# Side-chain replacements in a nanobody directed at ketosteroid isomerase

The target was a bacterial ketosteroid isomerase: MDKHTAILKKAYYAMNVRDVDTALSMMHPEVCWSNGTEGGYVQGVTNVRDYWAKQWSIIDPDVEPLQFTNEGNGKITVDVRQVIRDMHENVVSDDTLKHVFLMKDGLIASMEVHKHGN

The starting binder was a nanobody of 123 residues: EVQLLESGGGEVQPGGSLRLSCAASGFTFSNYRMSWYRQAPGKQREWVSIISRGGGAKYAESVKGRFTISRDNAKNTLYLQMSSLRAEDTAVYYCARDGPLGRAGRLDGIDYWGQGTLVTVKP

The predicted pose of the binder on its target:
Amino acid sequence: MDKHTAILKKAYYAMNVRDVDTALSMMHPEVCWSNGTEGGYVQGVTNVRDYWAKQWSIIDPDVEPLQFTNEGNGKITVDVRQVIRDMHENVVSDDTLKHVFLMKDGLIASMEVHKHGN
Amino acid sequence: EVQLLESGGGEVQPGGSLRLSCAASGFTFSNYRMSWYRQAPGKQREWVSIISRGGGAKYAESVKGRFTISRDNAKNTLYLQMSSLRAEDTAVYYCARDGPLGRAGRLDGIDYWGQGTLVTVKP
């Protein structure tokens, strides 16, 4: 298994179990993290922490990586299944989409969210 | 080591009430969705209820209005308050930790099970 793929698998697991410290430890301090629902980006691990805290106060997302594609030059595309629940266990969306990671020095430098068909 | 330990089962008359508890240890309890399941003799294990990380709940149709799931994250404890009990509620009741992508009622989404506690509704 490719080292960057192993790092990303650990990051997804950490995020899904809300182990924020472990998830952020896999990112560059100045990481650029896409806001997949509202557009734009969040920069820096402190701001990613705050973004996740706000997100998880209103929705309960879980993201399963399905397939990793190493595009070269540190770029990895991940096909994911994202299940978003409201705070009452109602599924409000269950979609597949792509996360595009740029890895640098064994850490996540950026993550972008793309919908399928792009 | 993840452990889920149920208690509070017993015999009860029809129309009676019981409160089940599940003591959780070995993981950060508040980060997981938690469920109750039950298994009557000779039947498949069936979902009873699920509670979100934030305390919101869903119920199987057969128990709506009679059972209440709750959690105390400070005590790492899951509860099931059962009322208006009927003979068909007789079963071993299991505490379960739902995996991140598990759906309510899907056995393959459960990553840890308790040992169960027997509830018997007698005439």

The site joined a helical patch of the target (Tyr13, Asn16, Val17) to an acidic strand running from Asp60 to Pro65, with Arg18, Arg85 and Glu89 nearby. All three of the binder's complementarity-determining regions (CDRs) reached this surface. Residues are numbered sequentially along each chain, without an antibody scheme. All structures and changes in binding were predicted by computer, and none was measured experimentally.

## 1. Position 58

Replacing lysine 58 with threonine in CDR2 was predicted to impair binding. The lysine had rested against the target's Glu89, and the variant could not be placed reliably. A long, positive side chain may have suited that acidic neighbour better. The starting sequence remained the working design.

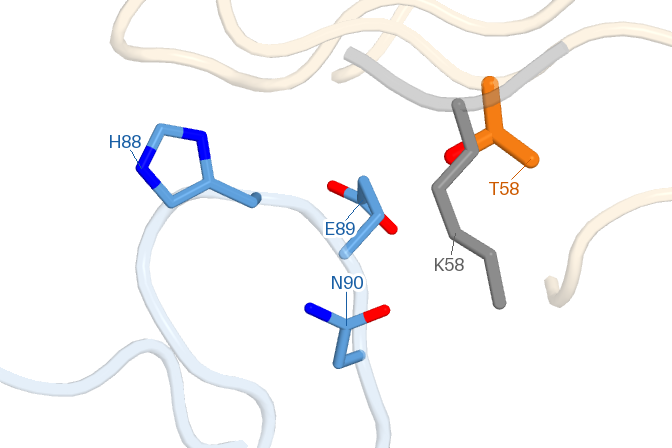
Lysine 58 to threonine near target His88, Glu89 and Asn90, with the old side chain gray, the new one orange and target residues blue. Throughout, dashed lines are the polar contacts of just the one model drawn; the description keeps to bonds found in a majority of the models.

## 2. Positions 33 and 52

Arginine 33 to serine in CDR1, with serine 52 to aspartate in CDR2, came out behind in the prediction. Arg33 had formed a salt bridge with target Glu89, and Ser52 a hydrogen bond to the backbone of target Met87. No dependable complex emerged, perhaps because both replacements made the binder more negative beside Glu89.

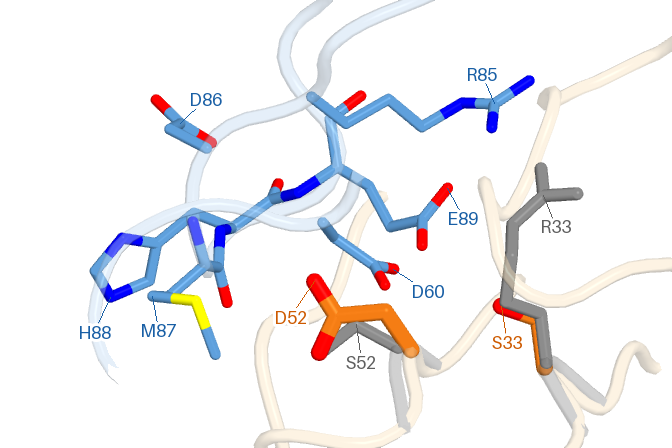
Arginine 33 to serine and serine 52 to aspartate, overlaid on the earlier pose near target Arg85, Met87 and Glu89.

## 3. Positions 54 and 102

Glycine 54 to serine in CDR2 and glycine 102 to proline in CDR3 left predicted binding about the same, and neither was retained. Ser54, like the glycine, only grazed target Met87. Pro102 traded a backbone hydrogen bond to target Arg85 for packing against Asp62, Glu64 and Val83. Binder Arg33 gained salt bridges to target Asp60 and Asp62, while binder Arg103 lost its bridge to Asp94, so gains and losses may have cancelled.

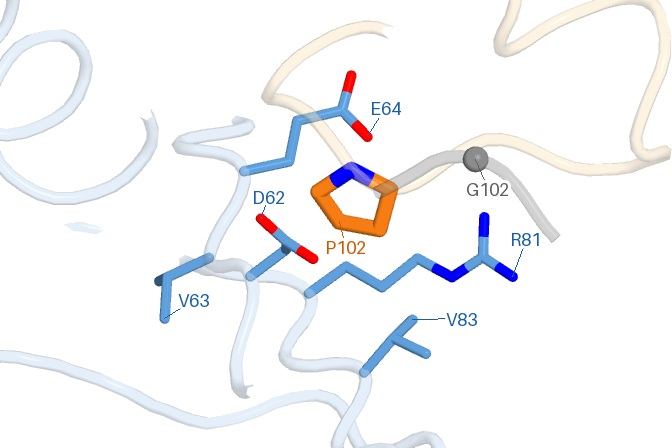
Glycine 102 to proline near target Asp62, Glu64 and Val83, with the old binder overlaid on the new pose.

## 4. Positions 33 and 100

The design combining arginine 33 to phenylalanine with proline 100 to lysine was predicted to impair binding. Phenylalanine could not preserve the salt bridge to target Glu89, and lysine removed a rigid CDR3 residue that had lain against target Asn16. The binder's placement became uncertain, and either loss could have been responsible.

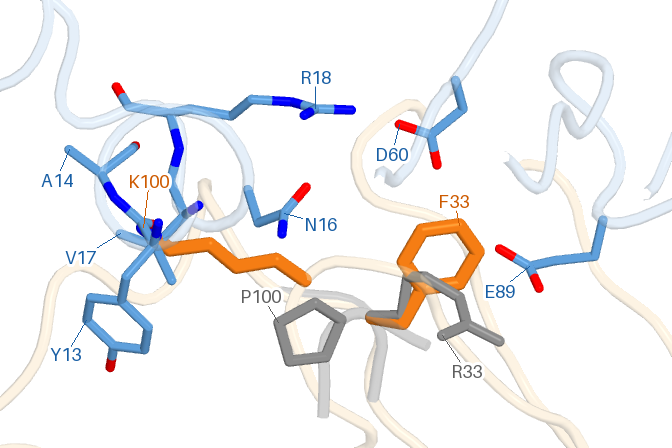
Arginine 33 to phenylalanine and proline 100 to lysine, overlaid on the earlier pose near target Asn16, Val17 and Glu89.

## 5. Positions 33 and 53

Arginine 33 to tyrosine, paired with arginine 53 to lysine, fell behind the working design in the prediction. Arg53 in CDR2 had bridged to target Asp60 and Asp62 and hydrogen-bonded to the Asn16 backbone. Lysine kept the charge but lacked arginine's broad array of hydrogen-bond donors. That, or losing the link from Arg33 to target Glu89, might explain why no convincing complex was found.

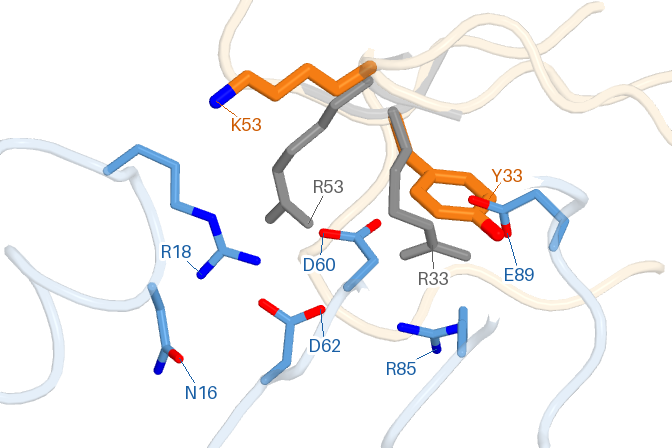
Arginine 33 to tyrosine and arginine 53 to lysine, overlaid on the earlier pose near target Asp60, Asp62 and Glu89.

## 6. Positions 52 and 109

Serine 52 to arginine, with glycine 109 to aspartate in CDR3, was predicted to improve binding greatly, and both entered the working design. In place of serine's hydrogen bond to target Met87, Arg52 formed a salt bridge with Glu89 and lay against Arg85 despite their like charges. The binder shifted: its Tyr32 met target Tyr13, its Arg53 hydrogen-bonded to the Pro61 backbone, and its Gly54 backbone bonded to Glu89, which Arg33 released.

Position 109 made no lasting contact before or after. Arg52 was therefore the likelier cause, although the replacements were not tested separately.

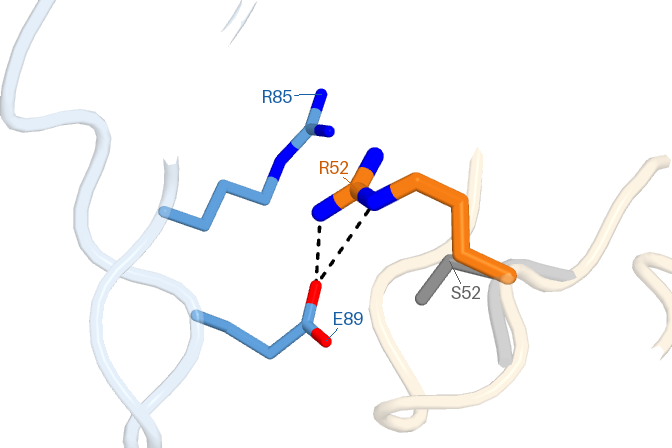
Serine 52 to arginine near target Arg85 and Glu89, with the old binder overlaid on the new pose.

## 7. Position 54

On its own, glycine 54 to serine came out far behind in the prediction. The glycine backbone had been hydrogen-bonded to target Glu89, and the variant had no trustworthy placement. Since serine was tolerated in design 3, its cost apparently depended on the surrounding sequence or pose.

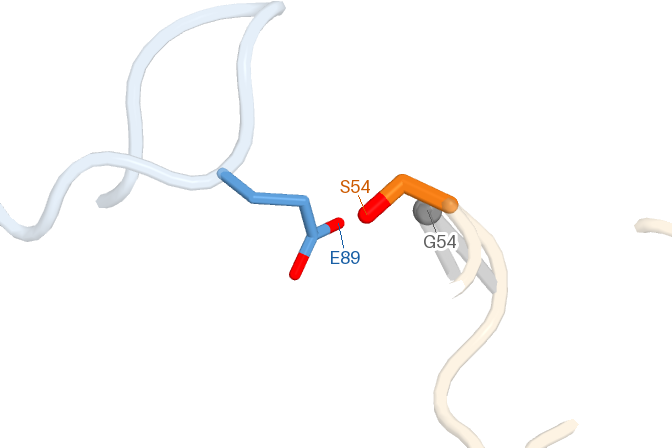
Glycine 54 to serine, overlaid on the earlier pose near target Glu89.

## 8. Positions 32 and 52

Together, tyrosine 32 to lysine in CDR1 and arginine 52 to alanine were predicted to impair binding severely. Tyr32 had covered target Tyr13 and Val17, whereas lysine scarcely reached Val17. Ala52 touched target Glu89 but could not form a salt bridge. The binder moved, losing hydrogen bonds to target Tyr13, Pro61 and Glu89, and both replacements plausibly contributed.

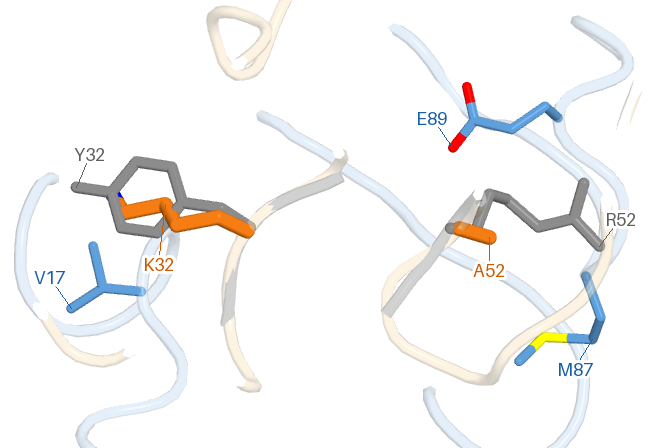
Tyrosine 32 to lysine and arginine 52 to alanine near target Val17, Met87 and Glu89, with the old binder overlaid on the new pose.

## 9. Positions 32 and 53

With tyrosine 32 to leucine and arginine 53 to lysine, the design came out far behind in the prediction. It gave up both the aromatic ring against target Tyr13 and Val17 and the guanidinium group beside Asp60 and Asp62. Its placement was unreliable, suggesting that hydrophobicity or charge alone was insufficient at one or both positions.

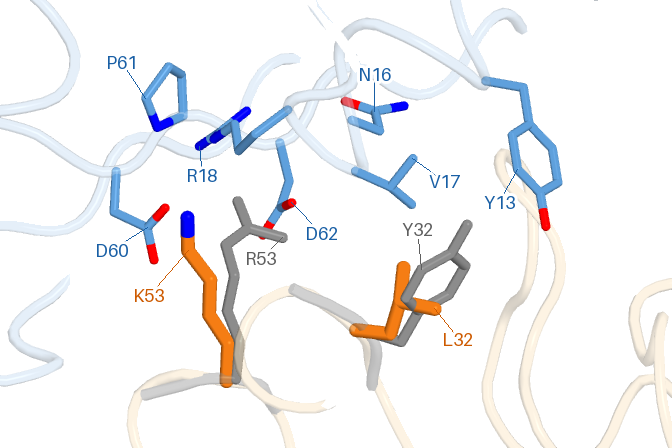
Tyrosine 32 to leucine and arginine 53 to lysine, overlaid on the earlier pose near target Tyr13, Val17, Asp60 and Asp62.

## 10. Position 101

Leucine 101 to tyrosine in CDR3 came out far ahead in the prediction and was carried forward. In the working design, leucine had contacted target Lys9, Tyr12, Tyr13 and Pro65, whereas tyrosine lay against Asn16, Glu64 and Pro65. A flat ring with a polar tip may have fitted this partly polar surface between helix and strand better. The gain came even though binder Arg97 lost its hydrogen bond to target Tyr13.

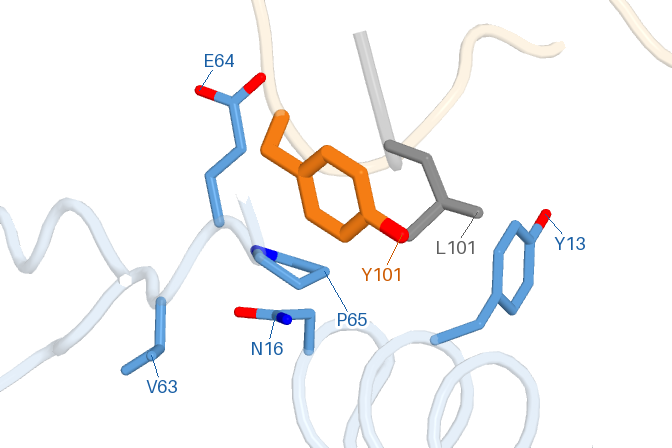
Leucine 101 to tyrosine near target Asn16, Glu64 and Pro65, with the old binder overlaid on the new pose.

## 11. Position 54

Glycine 54 to leucine made little difference to predicted binding and was not kept. The glycine by now only brushed target Glu89, while leucine packed against Met87 and Glu89 and made a backbone hydrogen bond to the latter. Possibly offsetting this, binder Arg53 lost its bond to target Pro61, and binder Pro100 its contact with Val17. Position 54 could thus accept a large side chain, and the contacts left design 7 unexplained.

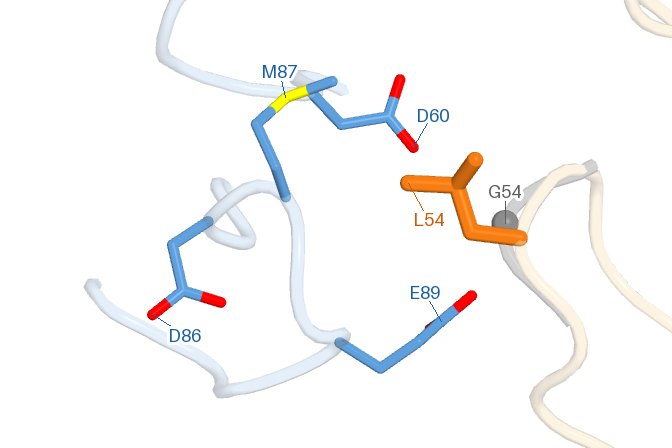
Glycine 54 to leucine near target Asp60, Met87 and Glu89.

## 12. Positions 53 and 111

Arginine 53 to threonine, alongside aspartate 111 to threonine, was predicted to impair binding sharply. Threonine at 53 was uncharged and probably too short to reach target Asp60 and Asp62, while Asp111 in CDR3 had hydrogen-bonded to target Tyr13. No reliable structure resulted, and the two effects could not be separated.

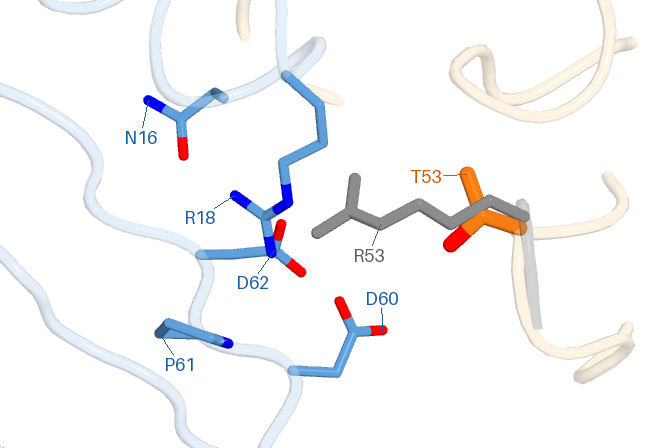
Arginine 53 to threonine, overlaid on the earlier pose near target Asn16, Asp60 and Asp62.

## 13. Positions 31 and 100

Asparagine 31 to tryptophan in CDR1 and proline 100 to aspartate put the design far behind in the prediction. Asn31 had hydrogen-bonded to the target's Val17 backbone and touched Arg18, while Pro100 had nestled against Tyr13, Asn16 and Val17. The binding mode became uncertain, possibly because this closely fitted patch could not accommodate the added bulk or charge.

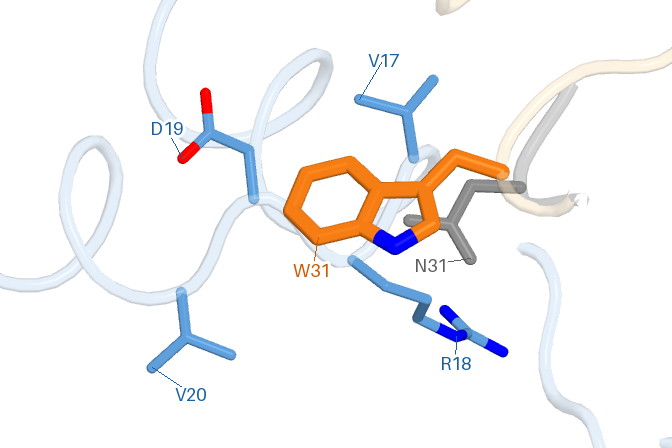
Asparagine 31 to tryptophan, overlaid on the earlier pose near target Val17 and Arg18.

## 14. Positions 53 and 101

The pairing of arginine 53 to leucine with tyrosine 101 to phenylalanine was predicted to impair binding greatly. Leucine could form no salt bridges with target Asp60 and Asp62, whereas phenylalanine lacked only the hydroxyl of the ring that had met Asn16, Glu64 and Pro65. The arginine seemed the greater loss, but no credible complex was available to show this.

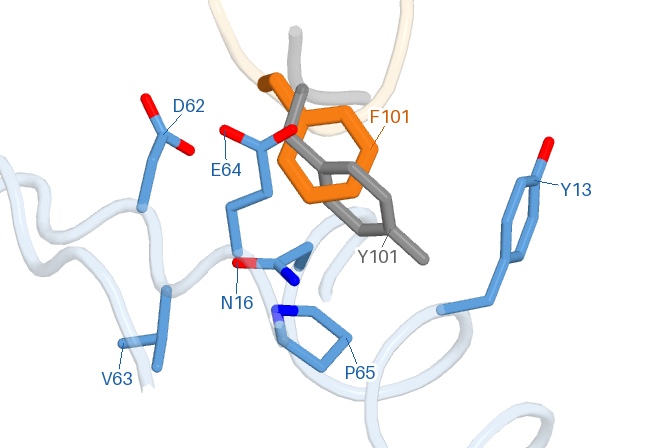
Tyrosine 101 to phenylalanine near target Asn16, Glu64 and Pro65.

## 15. Position 53

Arginine 53 to glutamine came out far behind in the prediction. Glutamine could still donate hydrogen bonds, but it was shorter and neutral, and the binder found no well-defined position. This replacement isolated the importance of Arg53, which probably lay in pairing with target Asp60 and Asp62 while also reaching the Asn16 and Pro61 backbones.

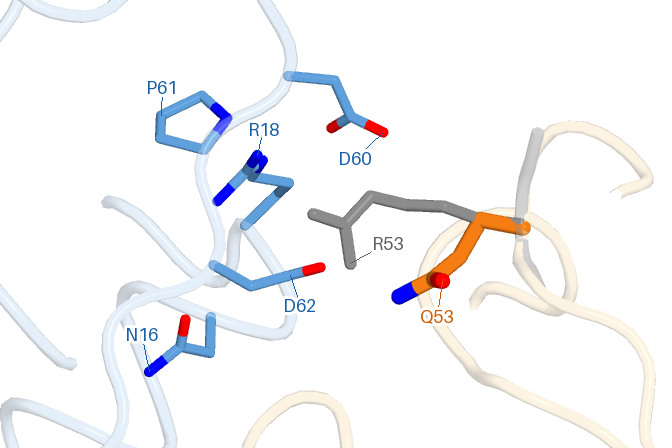
Arginine 53 to glutamine, overlaid on the earlier pose near target Asn16, Asp60, Pro61 and Asp62.

## 16. Position 31

Asparagine 31 to aspartate was predicted to impair binding severely. Aspartate still touched target Arg18 but lost both the packing against Val17 and the hydrogen bond to its backbone. The amide probably served as a donor, a role that a carboxylate could not fill, however attractive the neighbouring positive charge.

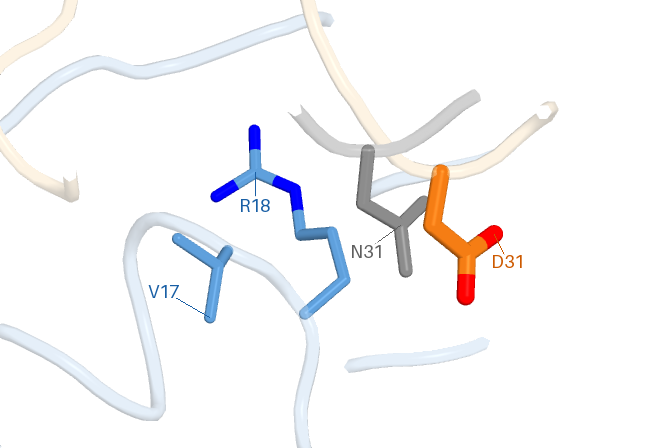
Asparagine 31 to aspartate near target Val17 and Arg18.

## The final design and the target's preferences

The best sequence overall was design 10: EVQLLESGGGEVQPGGSLRLSCAASGFTFSNYRMSWYRQAPGKQREWVSIIRRGGGAKYAESVKGRFTISRDNAKNTLYLQMSSLRAEDTAVYYCARDGPYGRAGRLDDIDYWGQGTLVTVKP

It carried serine 52 to arginine, leucine 101 to tyrosine and glycine 109 to aspartate. It came out far ahead of the start in the prediction, with a confidently modelled interface.

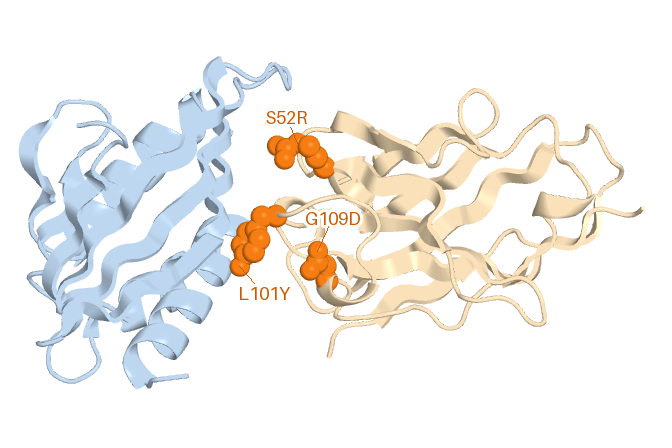
The final complex, with the target pale blue, the binder pale orange and side chains differing from the start as orange spheres.

The predictions favored arginines at binder positions 52 and 53, facing the target's acidic residues. Both finally bridged to Asp60 and Asp62, with Arg52 also reaching Glu89 and Arg53 bonding to the target backbone. Against the helical patch, they favored a neutral amide at 31 and, on the weaker evidence of paired replacements, tyrosine at 32, proline at 100 and aspartate at 111. Between helix and strand, tyrosine at 101 was strongly preferred to leucine.

The predictions argued against replacing Arg53, since every design that did so fell behind, including those with lysine. They also disfavored aspartate at 31 and, in the starting binder, threonine at 58. Additional packing at 54 or 102 brought no net predicted benefit, and serine at 54 could be costly, so glycine remained a reasonable choice at both positions.